User: What surface does this minibinder cover on its target, an ATPase AAA-type core domain-containing protein from the Terrabacteria group?

Target: MNMTDIEKELATRIRNVCNVQARYRILWIVGEPRCGKSFLCKSLCKNNGWKYINYTLGQGFLDCVVGQEEIYRPNNFLDDLYRWCNKTTADFIVFDEIEPLLSLWTWDIQEEFFKLVGRAPGLTTGVVITTRTRTAQQLNKIFLEMDQNHIYEIKQGVTSWFK

Starting binder: SRRRRRRRRRRRRQRREAERLLREVERLVEALERSGRNPARAAKLREGLENQENLFDWLWDHEDMEDDEVYDKLFDFGMRPLSGVLDAARRPN

Co-folded model of the target and the binder:
Amino acid sequence: MNMTDIEKELATRIRNVCNVQARYRILWIVGEPRCGKSFLCKSLCKNNGWKYINYTLGQGFLDCVVGQEEIYRPNNFLDDLYRWCNKTTADFIVFDEIEPLLSLWTWDIQEEFFKLVGRAPGLTTGVVITTRTRTAQQLNKIFLEMDQNHIYEIKQGVTSWFK
Amino acid sequence: SRRRRRRRRRRRRQRREAERLLREVERLVEALERSGRNPARAAKLREGLENQENLFDWLWDHEDMEDDEVYDKLFDFGMRPLSGVLDAARRPN
Repeated sequence: MNMTDIEKELATRIRNVCNVQARYRILWIVGEPRCGKSFLCKSLCKNNGWKYINYTLGQGFLDCVVGQEEIYRPNNFLDDLYRWCNKTTADFIVFDEIEPLLSLWTWDIQEEFFKLVGRAPGLTTGVVITTRTRTAQQLNKIFLEMDQNHIYEIKQGVTSWFK
Repeated sequence: SRRRRRRRRRRRRQRREAERLLREVERLVEALERSGRNPARAAKLREGLENQENLFDWLWDHEDMEDDEVYDKLFDFGMRPLSGVLDAARRPN
């Protein structure tokens, strides 16, 4: 499967699963380090007119968390998420590079993050979040049999995309 | 450039420091696990070690980022808990 095919498949999944009538409008992209998540997400956003945010190096972690890292919690991220969704006119926002945020928290708090964000009600924008901190299997356990369509696993590396 | 070369040297030094500390914490956690004396504490320490390993793996994948301040803040966020674990391990329960 080449990059164009993977990107089209992912875009179709995002639109189908996280449409405006969906109960939950979050999709998680998971994959091993260096599997090409960032490249795919940037290309996806460019080609579909969606908003790309590098959470750690862009206007997320530095603006929202640094200086408050000891008290910043999953509900604060959810509040910030609603603000981003309210500010954009794009149909979808893709958040990349959240690992430094997750590393501030114990595993119990990380699980709270996945549950709270994954079940966020009333999102006016569809949301995609990438992570390498958890596998698809680990997220499925946290979601307690929620629809697995909200998790997209990247199984191949960038090199295999350019054959 | 000269700035990129200085950045790489500095970050390689930081990486060596972090790797040394990670090995020390790993040895401590393994010893506590083998002893069986305090399994709840060992599990929490193992969890913390995995968090720090994930953060440092992320940093090393982004070793060439241009923003030195962001890199240094994240490095410090990674190092502080490791130092705390070693300090706590030296205390009697």

Reply: It covers a hydrophobic patch, including target Phe61, Leu62, Pro100 and Leu104, along with Trp107 and the charged Arg34, Glu69, Glu97 and Arg132. The binder uses its second and third helices and the loop between them. All structures and binding effects here, however plausible, are computed rather than measured.

User: Would you expect editing the binder's glutamate 47 to valine to help it engage the target?

Reply: No, it is predicted to hinder engagement severely. Glu47, on helix 2, rests against target Trp107, and with valine no reliable complex emerges. Valine may be too short to replace it. The starting design remains the incumbent.

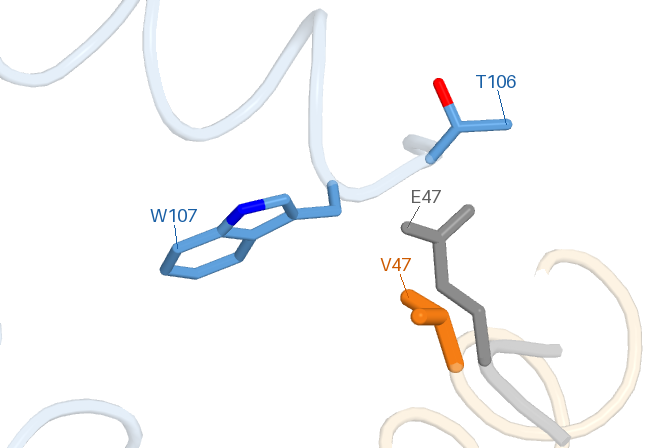
Glutamate 47 to valine near target Thr106 and Trp107, with the old side chain gray, the new orange and target residues blue. The close-ups each come from a single predicted structure, whose polar contacts are dashed; the text counts only contacts that most of the models share.

User: Assess whether glutamate 47 to histidine, with glutamine 52 to lysine, damages binding.

Reply: It does; predicted binding suffers badly. In the incumbent, Glu47 meets target Trp107 while Gln52, also on helix 2, grazes target Ser103. This design cannot be placed reliably, and neither edit can be blamed alone.

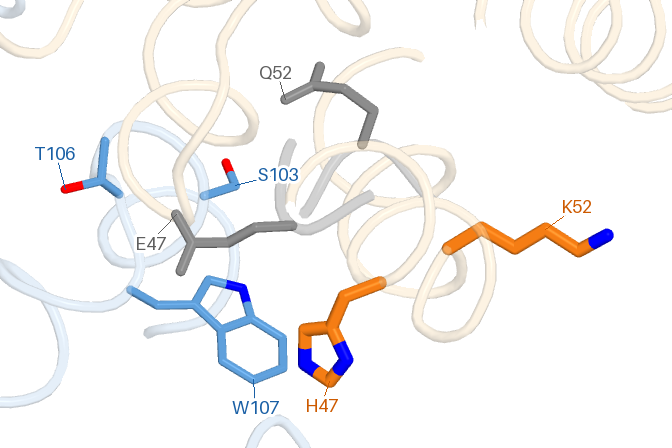
Glutamate 47 to histidine and glutamine 52 to lysine, overlaid on the incumbent's pose near target Ser103 and Trp107.

User: What do asparagine 51 to arginine and leucine 55 to phenylalanine do to affinity?

Reply: They raise predicted affinity greatly, making this the incumbent. On helix 2, Asn51 hydrogen-bonds to target Trp107, Gln110 and the Trp105 backbone. Arginine keeps only the backbone bond but lies along target Trp105 and Thr106. Phe55, like leucine, covers target Pro100 and Ser103, and binder Glu47 gains a bond to the target's Trp107 backbone. The larger side chains may fit more snugly, though their contributions cannot be separated.

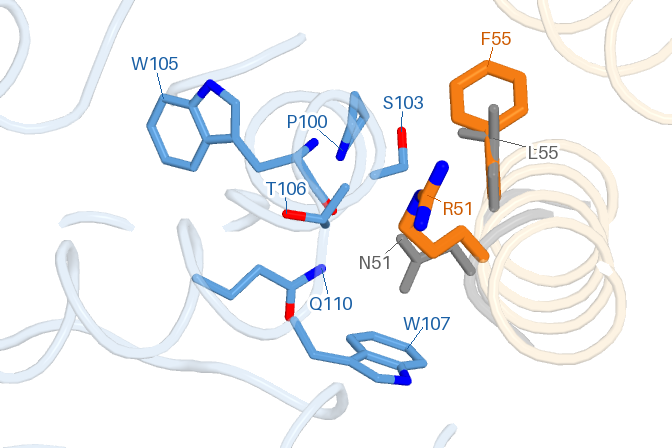
Asparagine 51 to arginine and leucine 55 to phenylalanine near target Pro100, Ser103 and Trp105.

User: If we change histidine 62 and leucine 74 both to phenylalanine, do we lose affinity?

Reply: Yes, predicted affinity falls sharply. Loop residue His62 hydrogen-bonds to target Glu97, which phenylalanine can only touch, and binder Trp58 loses its packing there. On helix 3, Phe74 adds target Leu62 and Pro100 to leucine's Thr56 and Phe61 contacts. Depriving a carboxylate of a polar partner may outweigh that extra packing.

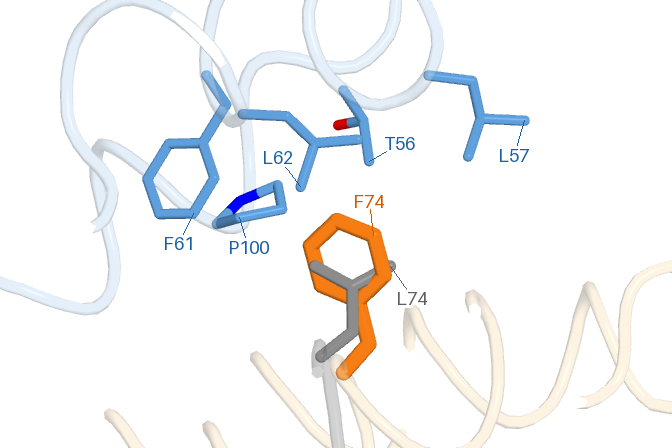
Leucine 74 to phenylalanine near target Thr56, Phe61, Leu62 and Pro100.

User: Would you expect glutamate 47 to valine plus phenylalanine 55 to arginine to help?

Reply: No, modelled engagement is far weaker, with no dependable placement. The incumbent's Glu47 bonds to the target's Trp107 backbone, which a valine side chain cannot do. Its Phe55 covers target Pro100, a nonpolar surface probably ill suited to arginine's charge.

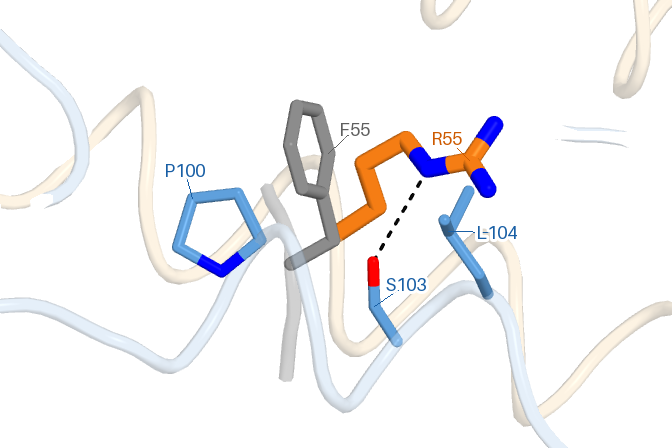
Phenylalanine 55 to arginine near target Pro100, Ser103 and Leu104.

User: Assess whether proline 81 to arginine damages binding.

Reply: It doesn't; predicted binding improves, and the edit is kept. Pro81, on helix 3, makes no lasting target contact. Arginine forms a salt bridge with target Glu70, touches Leu104 and bonds to its backbone, while binder Arg51 gains a bond to the target's Ser103 backbone. Both the longer reach and the removal of proline from a helix may help.

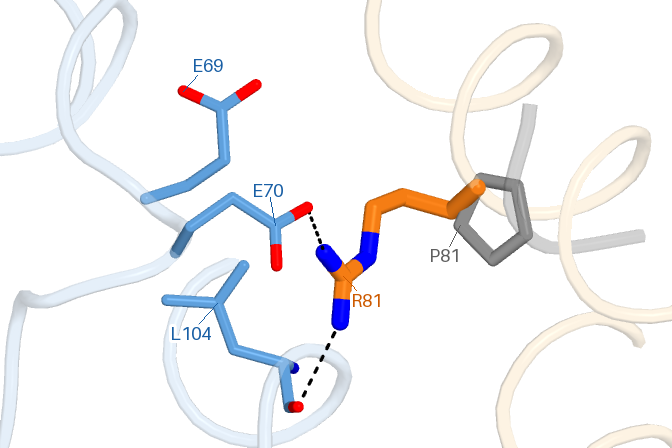
Proline 81 to arginine near target Glu69, Glu70 and Leu104.

User: What do glutamate 47 to arginine, glutamate 50 to asparagine and arginine 81 to glutamate do to affinity?

Reply: They reduce predicted affinity drastically, leaving no trustworthy complex. In the incumbent, Glu47 holds target Trp107, Glu50 skims it from the same helix, and Arg81 pairs with target Glu70. Glutamate at 81 could repel that acid, but the other edits may matter too.

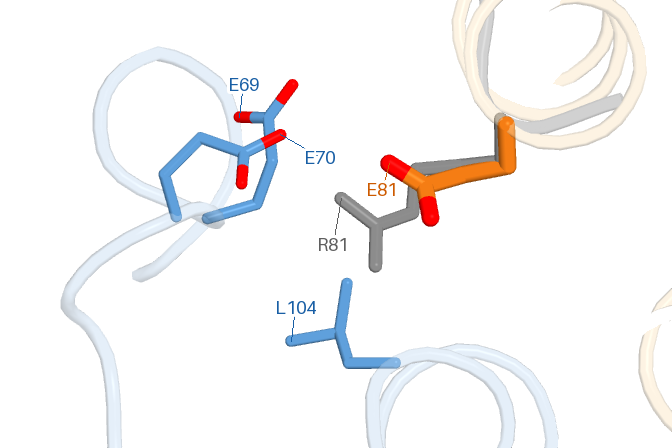
Arginine 81 to glutamate, overlaid on the incumbent's pose near target Glu69 and Glu70.

User: If we change phenylalanine 55 to lysine and tryptophan 58 to tyrosine, do we lose affinity?

Reply: Yes, computed affinity falls steeply and the binder's position becomes uncertain. Binder Phe55 covers target Pro100, while Trp58, on helix 2, spans target Thr56, Glu99, Pro100 and Arg132 and hydrogen-bonds to Glu97. A charged chain and a smaller ring probably fill this area poorly.

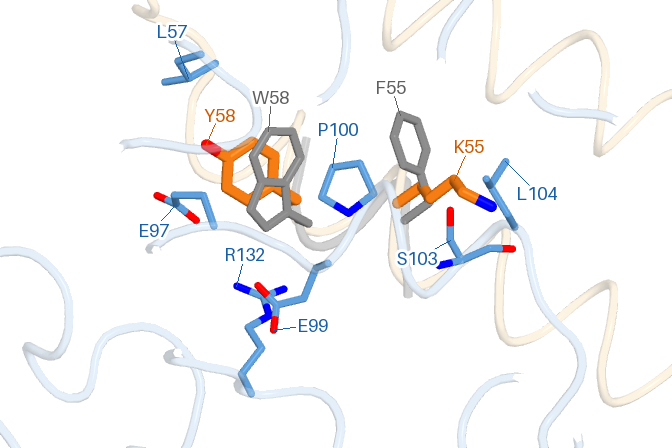
Phenylalanine 55 to lysine and tryptophan 58 to tyrosine, overlaid on the incumbent's pose near target Glu97 and Pro100.

User: Would you expect arginine 81 to isoleucine to help?

Reply: No, it is predicted to hinder engagement greatly, with no settled binding mode. Isoleucine cannot reproduce arginine's polar bonds to target Glu70 and Leu104. Yet proline lacks them too and still gives a modelled complex, so the contacts don't fully explain this.

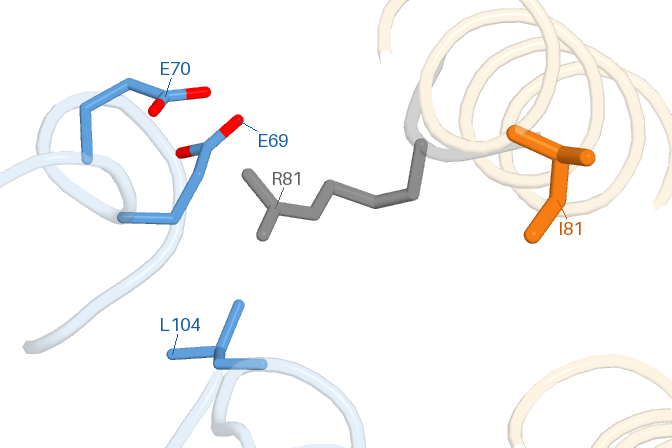
Arginine 81 to isoleucine, overlaid on the incumbent's pose near target Glu70 and Leu104.

User: Assess whether glutamate 47 to arginine, with aspartate 57 to asparagine, damages binding.

Reply: It does; predicted binding suffers. Arg47 gives up glutamate's hold on target Thr106 and Trp107, and binder Arg51 loses its bond to target Ser103. Position 57, on helix 2, only brushes target Arg132 either way, so the edit at 47 is the likelier cause, though it is not isolated.

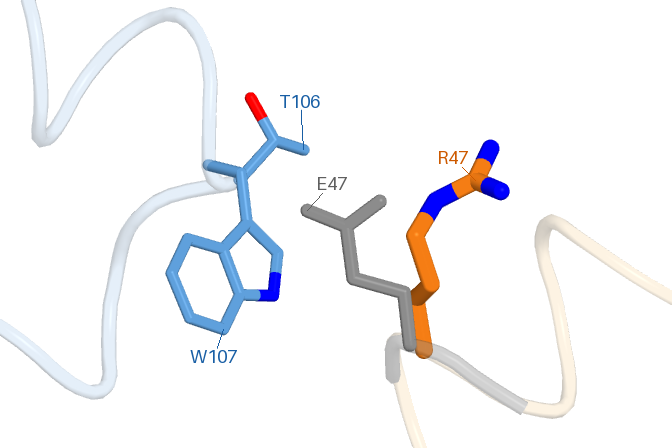
Glutamate 47 to arginine near target Thr106 and Trp107.

User: What do glutamate 50 to threonine and phenylalanine 55 to histidine do to affinity?

Reply: They reduce modelled affinity heavily, and no convincing arrangement emerges. Binder Glu50 hardly reaches target Trp107, whereas Phe55 sits on target Pro100. Histidine's smaller, more polar ring may cover that proline poorly, and threonine may weaken the helix.

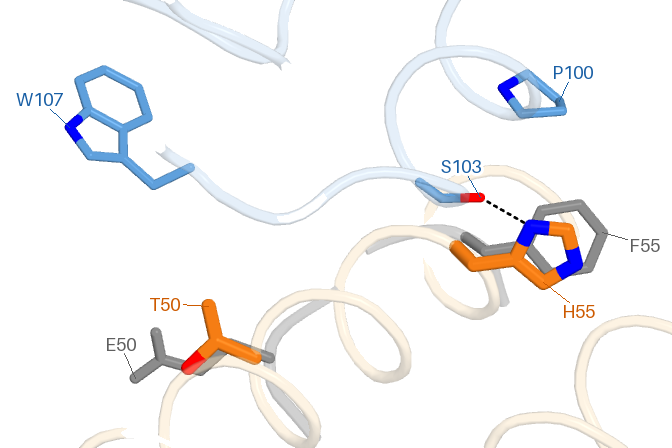
Glutamate 50 to threonine and phenylalanine 55 to histidine near target Pro100 and Trp107.

User: If we change glutamine 52 to methionine, methionine 65 to isoleucine and arginine 81 to methionine, do we lose affinity?

Reply: No, we gain predicted affinity, and all three edits join the incumbent. Position 52 still grazes target Ser103, and loop position 65 still rests on target Leu57. Met81 loses arginine's polar bonds and only skims target Leu104. The contacts don't explain the gain, but the salt bridge appears dispensable here.

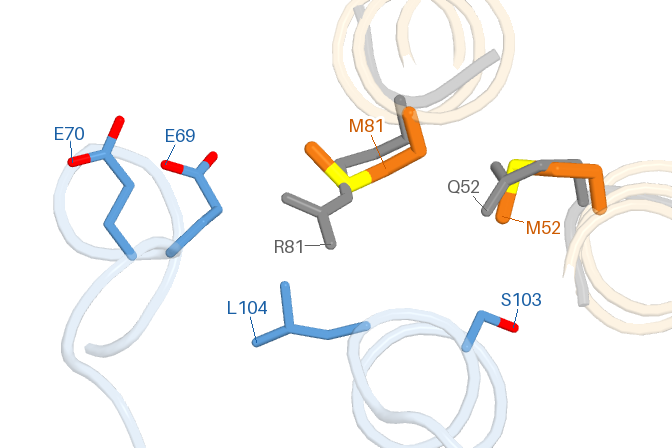
Glutamine 52 to methionine and arginine 81 to methionine near target Glu70, Ser103 and Leu104.

User: Would you expect glutamate 50 to proline, arginine 51 to methionine and phenylalanine 77 to alanine to help?

Reply: No, predicted engagement is much poorer. Met51 touches target Ser103 and Trp105 without arginine's backbone bonds. On helix 3, Ala77 retains target Glu69 but loses Phe61 and Leu104. Binder positions 47 and 50 both lose touch with target Trp107, and proline may distort helix 2. Any of these could contribute.

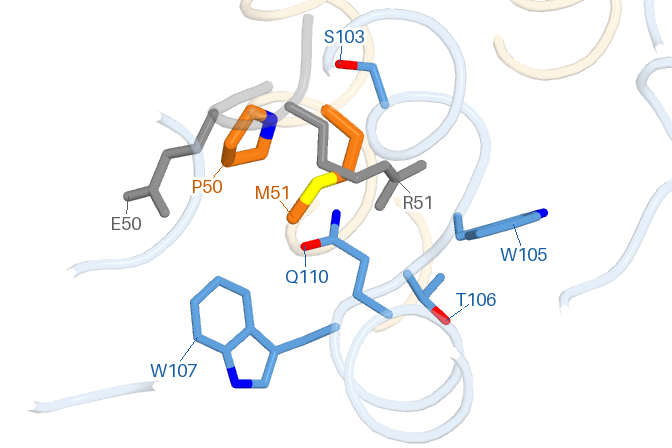
Glutamate 50 to proline and arginine 51 to methionine near target Ser103, Trp105 and Trp107.

User: Assess whether valine 70 to alanine, with phenylalanine 77 to tryptophan, damages binding.

Reply: It doesn't; predicted binding improves, giving a new incumbent. Trp77 keeps target Phe61, Glu69 and Leu104, adds Val66 and hydrogen-bonds to Glu69. Ala70, also on helix 3, loosens valine's contact with target Leu62. Tryptophan's broader ring and NH donor plausibly help, though neither edit is tested alone.

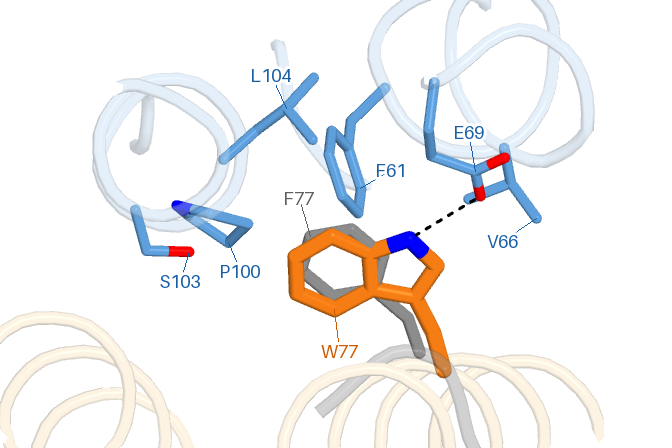
Phenylalanine 77 to tryptophan near target Phe61, Val66, Glu69 and Leu104.

User: What do arginine 51 to aspartate and aspartate 61 to glutamate do to affinity?

Reply: They reduce predicted affinity severely, leaving the complex unresolved. Aspartate cannot donate arginine's hydrogen bonds to the target's Ser103 and Trp105 backbone. Binder Asp61, on helix 2, forms salt bridges with target Arg34 and Arg132; glutamate keeps the charge but may misplace it.

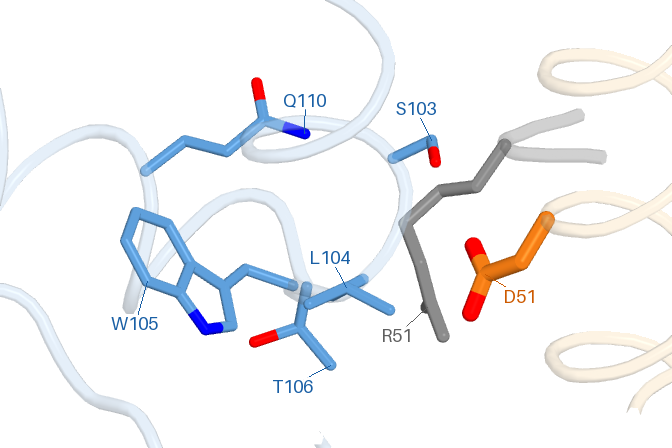
Arginine 51 to aspartate near target Ser103, Trp105 and Thr106.

User: Which design comes out best, and what does this target want?

Reply: The best, predicted to bind far better than the start and with a confidently modelled interface, carries Arg51, Met52, Phe55, Ile65, Ala70, Trp77 and Met81: SRRRRRRRRRRRRQRREAERLLREVERLVEALERSGRNPARAAKLREGLERMENFFDWLWDHEDIEDDEAYDKLFDWGMRMLSGVLDAARRPN

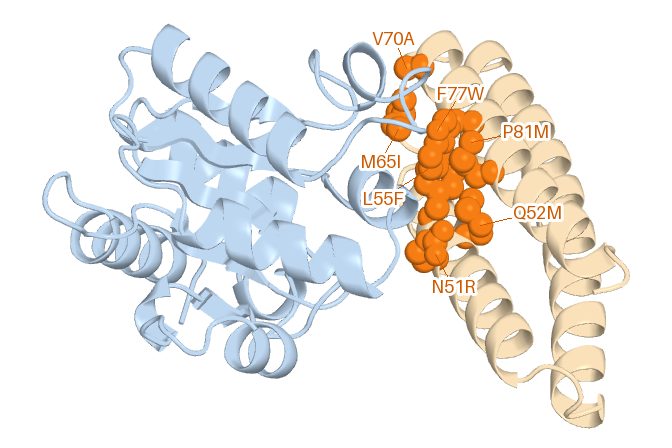
The final complex, with the target pale blue, the binder pale orange and side chains that differ from the start as orange spheres.

On binder helix 2, the predictions favor Glu47 and Arg51 bonding to the target backbone between Ser103 and Trp107, nonpolar Phe55 and broad Trp58 over target Pro100, and acidic Asp61 beside target Arg34 and Arg132. In the loop, they favor polar His62 at target Glu97 and a hydrophobic residue 65 on target Leu57. On helix 3, they favor Leu74 and Trp77 around target Phe61, with a long, flexible arginine or methionine at 81.

They disfavor valine at binder position 47 and isoleucine at 81. With less certainty, because the edits come in combinations, they also disfavor other replacements of Glu47, charged or polar residues at 55, smaller side chains at 58 or 77, an acid at 81, and losing the hydrogen-bond donors at 51 or 62.